Q: The target is a PD-(D/E)XK nuclease domain-containing protein, possibly just one domain of it: MSSGSRANLSGKTAEHILACILKHHGFVVKPQYIAGRSIYDCELKIDLFVEGIPAFPKGLAVESKWQDVKGSVDEKLPYLVTNIKSIYPFPAVIVIHGGGTRPGAIRWLKSQVDQDKLIAVLSLEEFVSWVTRKLTLAA

The starting design is a 65-residue minibinder: EFSLEEFLKALARNDPNVVDLLESILEEFEEIKDENDDDEYEEFKKILREILRIYKRRKRKRRRR

Co-folded model of the target and the binder:
């Protein structure tokens, strides 16, 4: 049976890919990590919490935002960034791709990058390179 | 506009270390048990196997040492 071969991924598949990339480099990856309460006093669940990185002794949060269509991810980005900057006790990166996120939302998200809390906003391709260069002491 | 297949092909092109990464990804996905017959995972694995089949032959020719 031929399945239309529309090679787009769900968010769960994208998250698994990120976890595999991190594990490949020897890091400990804890998916769906519960890190306390959000600014709305709801359970704060981090997509991937990463340990074993010499440069990040408190650990690193990796948030995967994959969107093929619709702008529903766009609406959630300010909430995510606010939690990262206000609540997370460790730095975070956001990996966003899939083509469904508006360019203005991407520009805004990148404008939120700092050197303390939200330290990078990356495509999947950029994440692969970033992990090698930033997390493994190669640079 | 983003295509995961084209992204994976670009990563695998002429870089033996990326081929090793792609092999690791496939191995992790092969161990996933999905009682719901997740067609997305199977399609992803199918694409990845094809990419690896092509680039593993090139890796063996270039990187015998």
């Amino acid at each position: 049976m031929s399945s239309g071969s529309r090679a787009n991924l769900s968010g769960k598949t994208a998250e698994h890919i990120l976890a595999c990339i991190l594990k490949h480099h020897g890091f400990v990856v804890k998916p769906q990590y519960i890190a306390g309460r959000s600014i709305y006093d709801c359970e704060l669940k981090i997509d991937l919490f990463v340990e074993g990185i010499p440069a990040f002794p408190k650990g690193l949060a990796v948030e995967s935002k994959w969107q093929d269509v619709k702008g529903s991810v766009d609406e959630k980005l300010p909430y995510l960034v606010t939690n990262i900057k206000s609540i997370y006790p460790f730095p975070a990166v956001i990996v966003i791709h899939g083509g469904g996120t508006r360019p203005g939302a991407i520009r805004w998200l990148k404008s939120q990058v700092d050197q303390d809390k939200l330290i990078a906003v990356l495509s999947l391709e950029e994440f692969v390179s970033w992990v090698t260069r930033k997390l493994t002491l190669a640079a | 506009e983003f295509s995961l297949e084209e992204f994976l092909k670009a990563l695998a092109r002429n870089d033996p270390n990326v081929v090793d990464l792609l092999e690791s990804i496939l191995e992790e996905f092969e161990e996933i048990k999905d009682e719901n017959d997740d067609d997305e995972y199977e399609e992803f694995k199918k694409i990845l196997r094809e990419i690896l089949r092509i680039y593993k032959r090139r890796k063996r020719k270039r990187r015998r040492r």

Where do they meet?

A: All structures and outcomes here, including any effect on binding, are computed rather than measured. The binder's three helices cover a target helix carrying T13, H16, I17, C20, I21, K23 and H24, and reach target W66, L124, E125 and V128. From here on, residues belong to the binder unless marked as the target's.

Q: What does I47->M do in helix 3?

A: I47 rests against target A7. The mutant ties with the start, which remains the running best. M47 has no lasting target contact, suggesting that this one matters little.

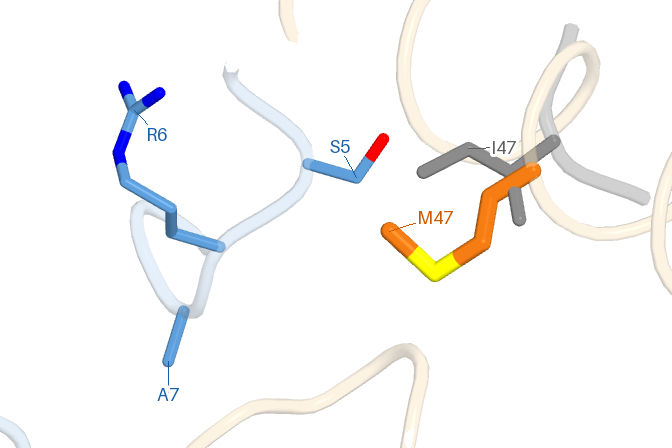
I47->M near target S5, R6 and A7, with the old side chain gray, the new one orange and target residues blue. In every panel, a dashed line is a polar contact in that particular model; the description keeps to bonds found in a majority of the models.

Q: And S24->F in helix 2?

A: S24 touches and hydrogen-bonds to target H24. The mutant is superior by the score and becomes the running best. F24 gives up the hydrogen bond but lies across target C20, K23 and H24, and the broader packing probably outweighs the loss.

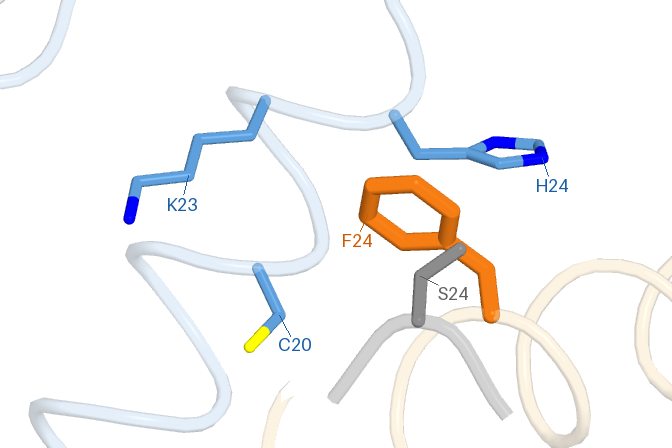
S24->F beside target C20, K23 and H24.

Q: What about F7->Y + F29->Q?

A: F7 in helix 1 meets target L124 and E125, while F29 in helix 2 sits among target T13, H16, I17 and C20. This pair is far inferior, with no reliable placement on the target. Losing the nonpolar ring at 29 is a plausible cause, though neither substitution is isolated.

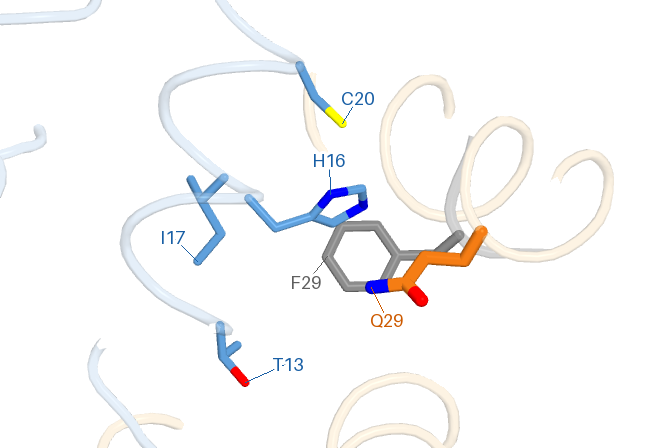
F29->Q among target T13, H16, I17 and C20.

Q: How does F44->Q fare?

A: F44 in helix 3 leans on target I17. By the score, the mutant is inferior. Q44 touches target T13 and hydrogen-bonds to the backbone of target N8, while the binder shifts and F29 loses target C20. A polar amide seems a poor exchange for hydrophobic packing here.

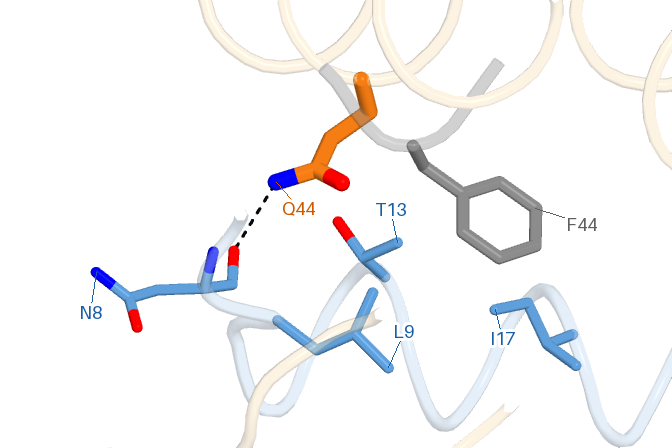
F44->Q with target N8, L9, T13 and I17.

Q: What happens with L4->F + L11->R + E28->D + F44->M?

A: L4 grazes target I17 and L124, L11 meets target E125, and F44 meets target I17. E28 touches target C20 and forms a salt bridge with target K23. The combination is far inferior, and its placement is too uncertain for contacts to explain why.

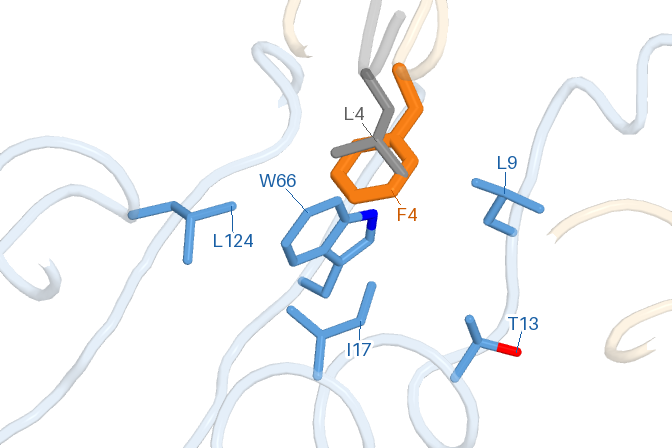
L4->F near target L9, T13, I17, W66 and L124.

Q: And E28->Q + I32->N?

A: E28 in helix 2 contacts target C20 and K23, and loop residue I32 touches target H16. The result is about level, so the running best stays. Both new side chains keep the packing, but the salt bridge to target K23 disappears, suggesting it is dispensable.

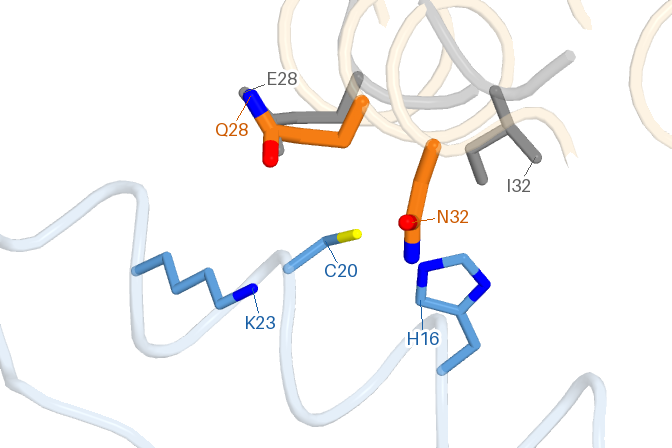
E28->Q + I32->N beside target H16, C20 and K23.

Q: What comes of E1->S + F2->M + I32->L + F44->Q?

A: E1 has no stable partner, F2 touches target W66 and G98, I32 meets target H16, and F44 meets target I17. This mutant is inferior by the score. In a shifted pose, S1 skims target N8, D68 and G98, M2 keeps target W66 and adds a backbone hydrogen bond with target L9, and L32 keeps target H16. Q44 trades target I17 for target T13. Since F44->Q is inferior alone, it may account for the result.

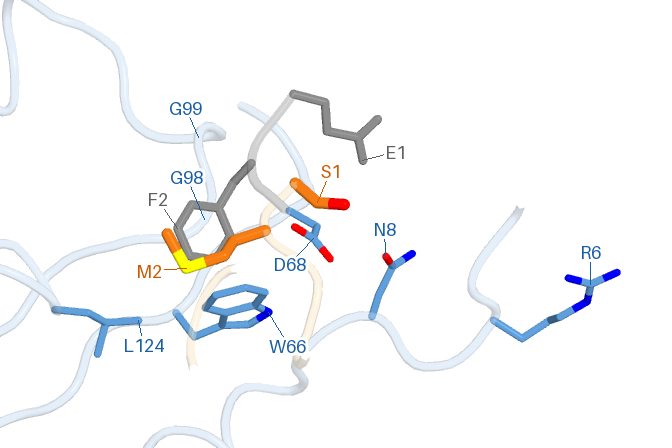
F2->M + E1->S near target R6, N8, W66, D68 and G98.

Q: How about L21->F + F24->V?

A: In helix 2, L21 nestles against target I21, H24 and V128, and F24 covers target C20, K23 and H24. The pair proves far inferior, without a dependable pose. Crowding at 21, lost coverage at 24, or both could be responsible.

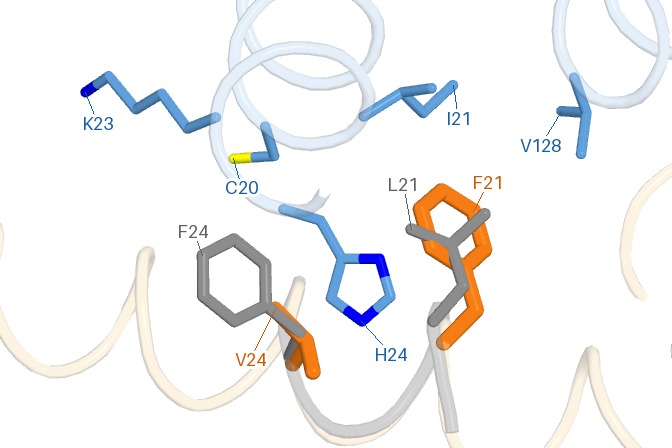
L21->F + F24->V, laid onto the earlier design's pose, with target C20, I21, K23, H24 and V128.

Q: What does D20->H do?

A: D20 in helix 2 only brushes target H24. The score is essentially unchanged, as is the running best. Histidine makes the same faint contact, so the position looks peripheral.

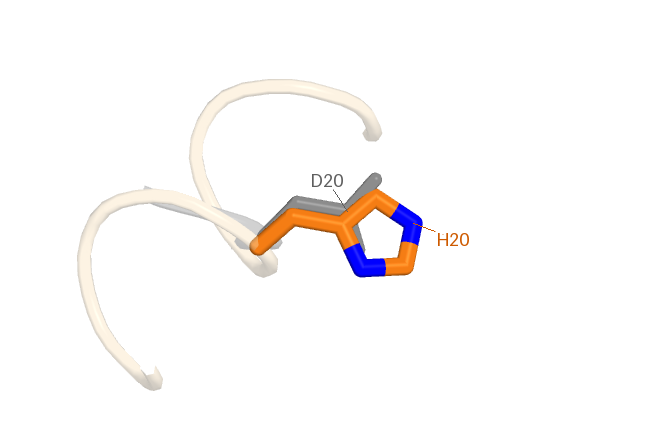
D20->H, with no target residue near enough to draw.

Q: And L21->I + F24->Q?

A: L21 contacts target I21, H24 and V128, and F24 spans target C20, K23 and H24. This mutant is inferior. The binder shifts, and both new residues touch only target H24, with Q24 hydrogen-bonding to it. That bond apparently cannot make up for the narrower packing.

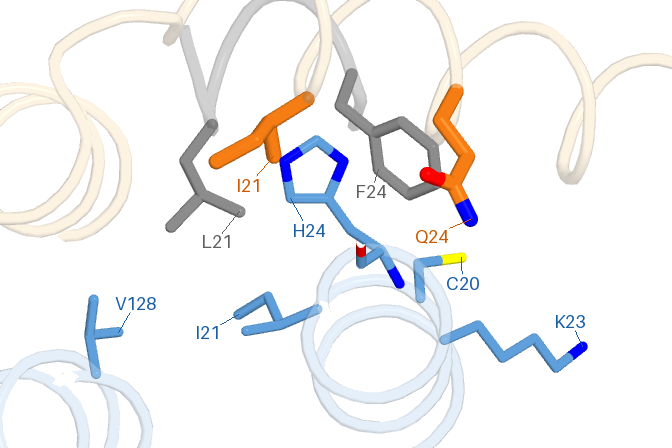
F24->Q + L21->I beside target C20, I21, K23, H24 and V128.

Q: What about the charge reversal D37->R?

A: Loop residue D37 forms a salt bridge with target K12. The mutant is on a par with the running best and is not kept. R37 finds no steady partner, so the bridge probably contributes little, as is common where water competes for charges.

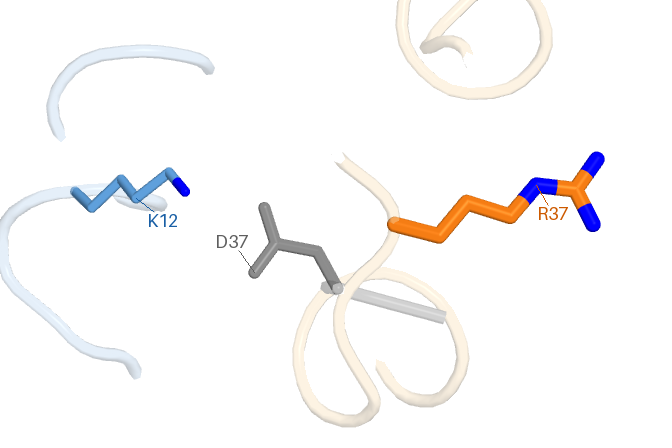
D37->R near target K12.

Q: How does F29->Y compare?

A: F29 fits among target T13, H16, I17 and C20. Tyrosine is inferior by the score. It keeps target H16 and hydrogen-bonds to the backbone of target T13, but leaves target I17 and C20, and binder I25 also loses target C20. The added hydroxyl seems to pull the ring out of its nonpolar seat.

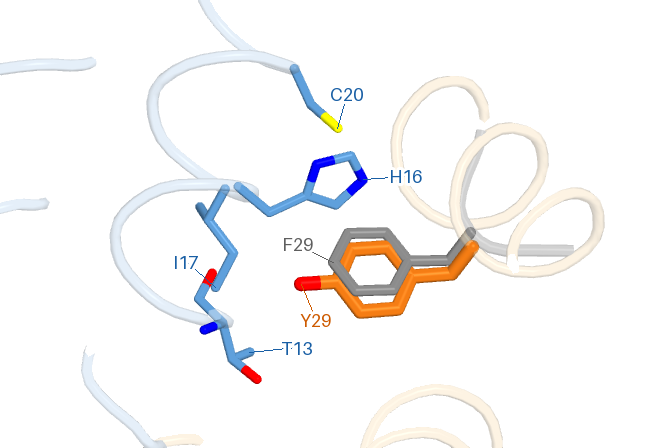
F29->Y among target T13, H16, I17 and C20.

Q: And F24->L?

A: F24 lies over target C20, K23 and H24. Leucine comes out inferior, with no trustworthy pose. Hydrophobicity alone appears insufficient, and a flat ring may better suit the target's histidine and the carbon stretch of its lysine.

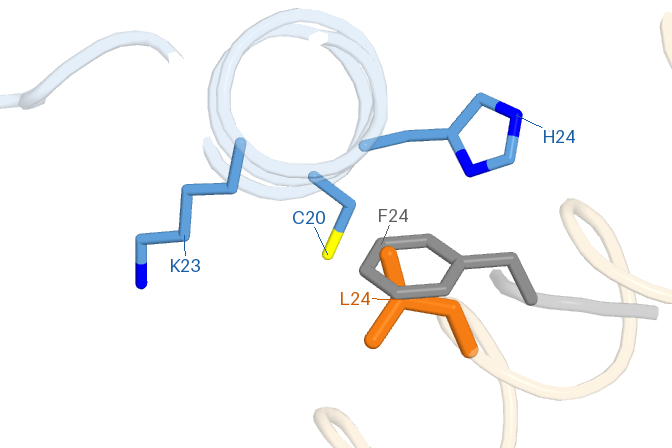
F24->L beside target C20, K23 and H24.

Q: What follows from F2->K + I25->E + E28->R + D37->A?

A: F2 touches target W66 and G98, I25 and E28 touch target C20, and E28 and D37 pair with target K23 and K12, respectively. By the score this is far inferior, and the binder cannot be placed reliably. Charges at nonpolar contacts, or repulsion from target K23, could contribute, but the effects cannot be separated.

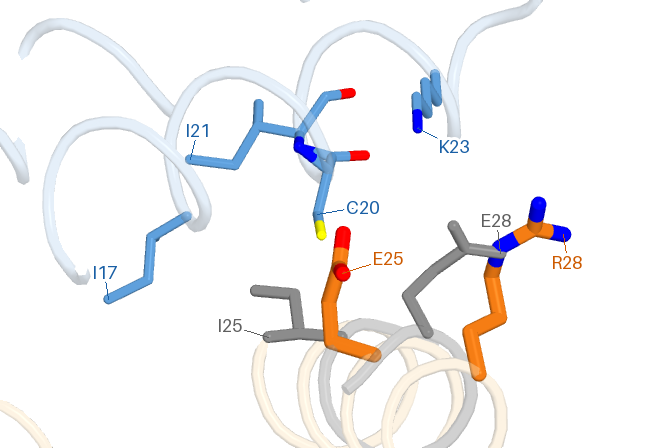
I25->E + E28->R, laid onto the earlier design's pose, with target I17, C20, I21 and K23.

Q: What about L4->F + I25->M?

A: L4 in helix 1 lightly contacts target I17 and L124, and I25 in helix 2 rests on target C20. The mutant is superior and takes over as the running best. Both new side chains reach target I17, and M25 keeps target C20. As the binder shifts, L11 gains target V128 and D34 forms a salt bridge with target K12. Fuller burial of target I17 may explain the gain, though neither substitution can be credited alone.

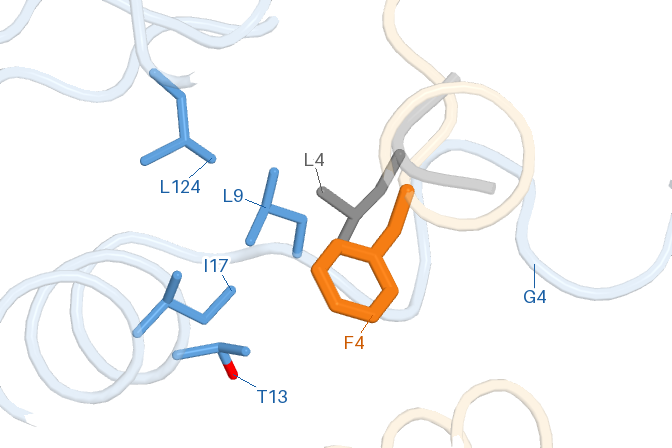
L4->F with target G4, L9, T13, I17 and L124.

Q: How does F29->Q + I32->L + Y41->H + F44->L fare?

A: F29 contacts target T13, H16, I17 and C20, and I32 grazes target H16. In helix 3, Y41 touches target T13 and hydrogen-bonds to target H16, while F44 covers target T13 and I17. The result is far inferior. The pose moves, leaving Q29 just a hydrogen bond to target H16, L32 a faint contact, H41 no stable partner and L44 only target T13. Stripping these aromatic contacts from the target helix is the likely cost.

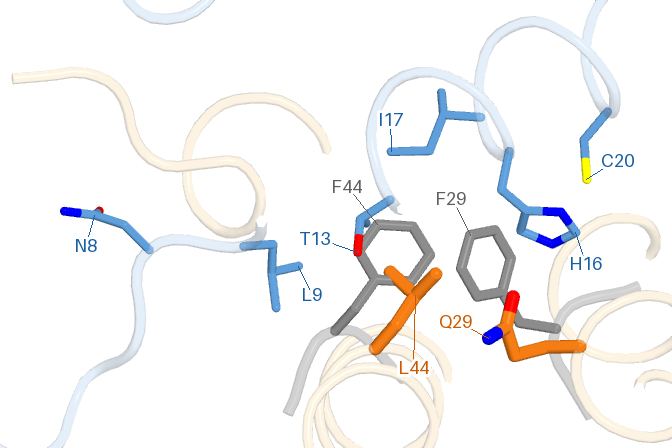
F29->Q + F44->L near target N8, L9, T13, H16, I17 and C20.

Q: And E1->S + R13->A?

A: E1 scarcely reaches target R6, and R13 in helix 1 has no persistent contact. The mutant roughly ties, and the running best stands. Neither new residue engages the target, which fits that outcome.

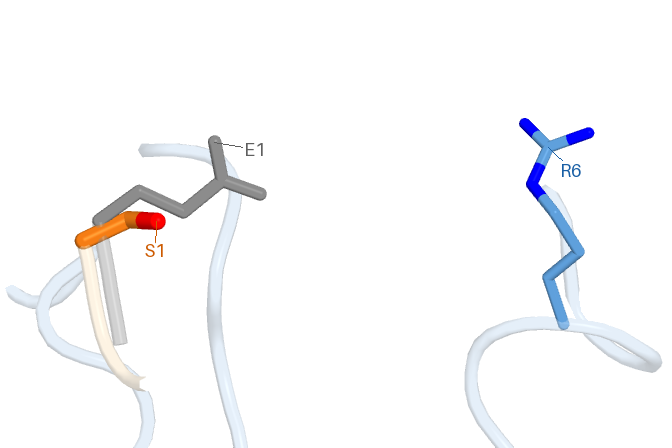
E1->S near target R6.

Q: What does F2->M + F7->A + L11->V + D15->A do?

A: F2 contacts target W66, G98 and L124, F7 meets target L124 and E125, L11 meets target V128, and loop residue D15 has no regular partner. This mutant is far superior by the score and becomes the running best. M2 keeps target W66, V11 touches target L124 and V128, A7 grazes target I17 and L124, and A15 grazes target V128. The binder shifts, with N14 gaining target V128 and F4 losing target I17. Smaller side chains may let helix 1 settle more favorably, but no single substitution is isolated.

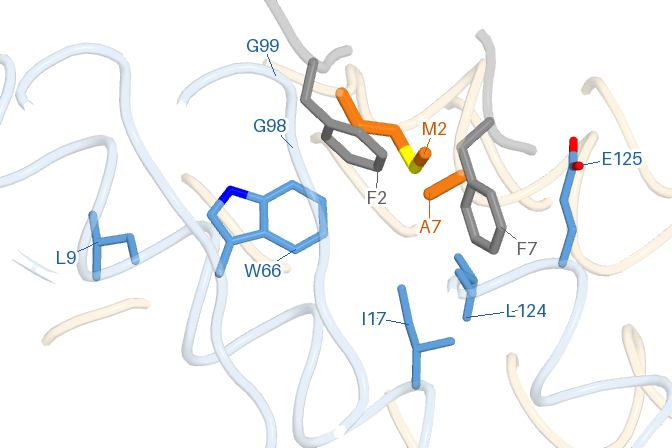
F2->M + F7->A with target L9, I17, W66, G98, G99, L124 and E125.

Q: Which design is best overall?

A: That last mutant, which is far superior to the start by the score and has a confidently predicted interface. It carries F2->M + L4->F + F7->A + L11->V + D15->A + S24->F + I25->M: EMSFEEALKAVARNAPNVVDLLEFMLEEFEEIKDENDDDEYEEFKKILREILRIYKRRKRKRRRR

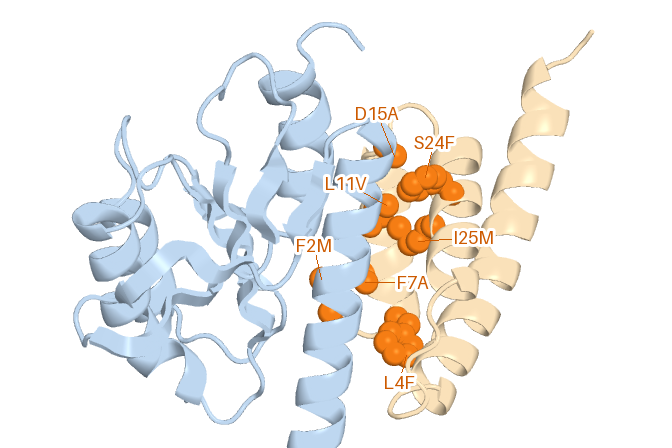
The whole final complex, with the target pale blue, the binder pale orange and side chains that differ from the start as orange spheres.

Q: So what does this target want from a binder?

A: The predictions favor broad nonpolar coverage of the target helix from T13 to H24. The clearest evidence is for phenylalanine at binder positions 24, 29 and 44, each superior to the alternatives tested singly. L21 and M25 extend that surface, and Y41 hydrogen-bonds to target H16.

Near target W66, L124 and V128, the predictions favor M2 with the small residues A7, V11 and A15 as a set. In that arrangement, R13 pairs with target E125 and N14 hydrogen-bonds to target S129. Positions 20 and 47 and the salt bridges from 28 and 37 appear to matter little for predicted binding.

The predictions argue against replacing the central phenylalanines with polar side chains, even when a hydrogen bond forms, and against such seemingly mild changes as tyrosine at 29 or leucine at 24.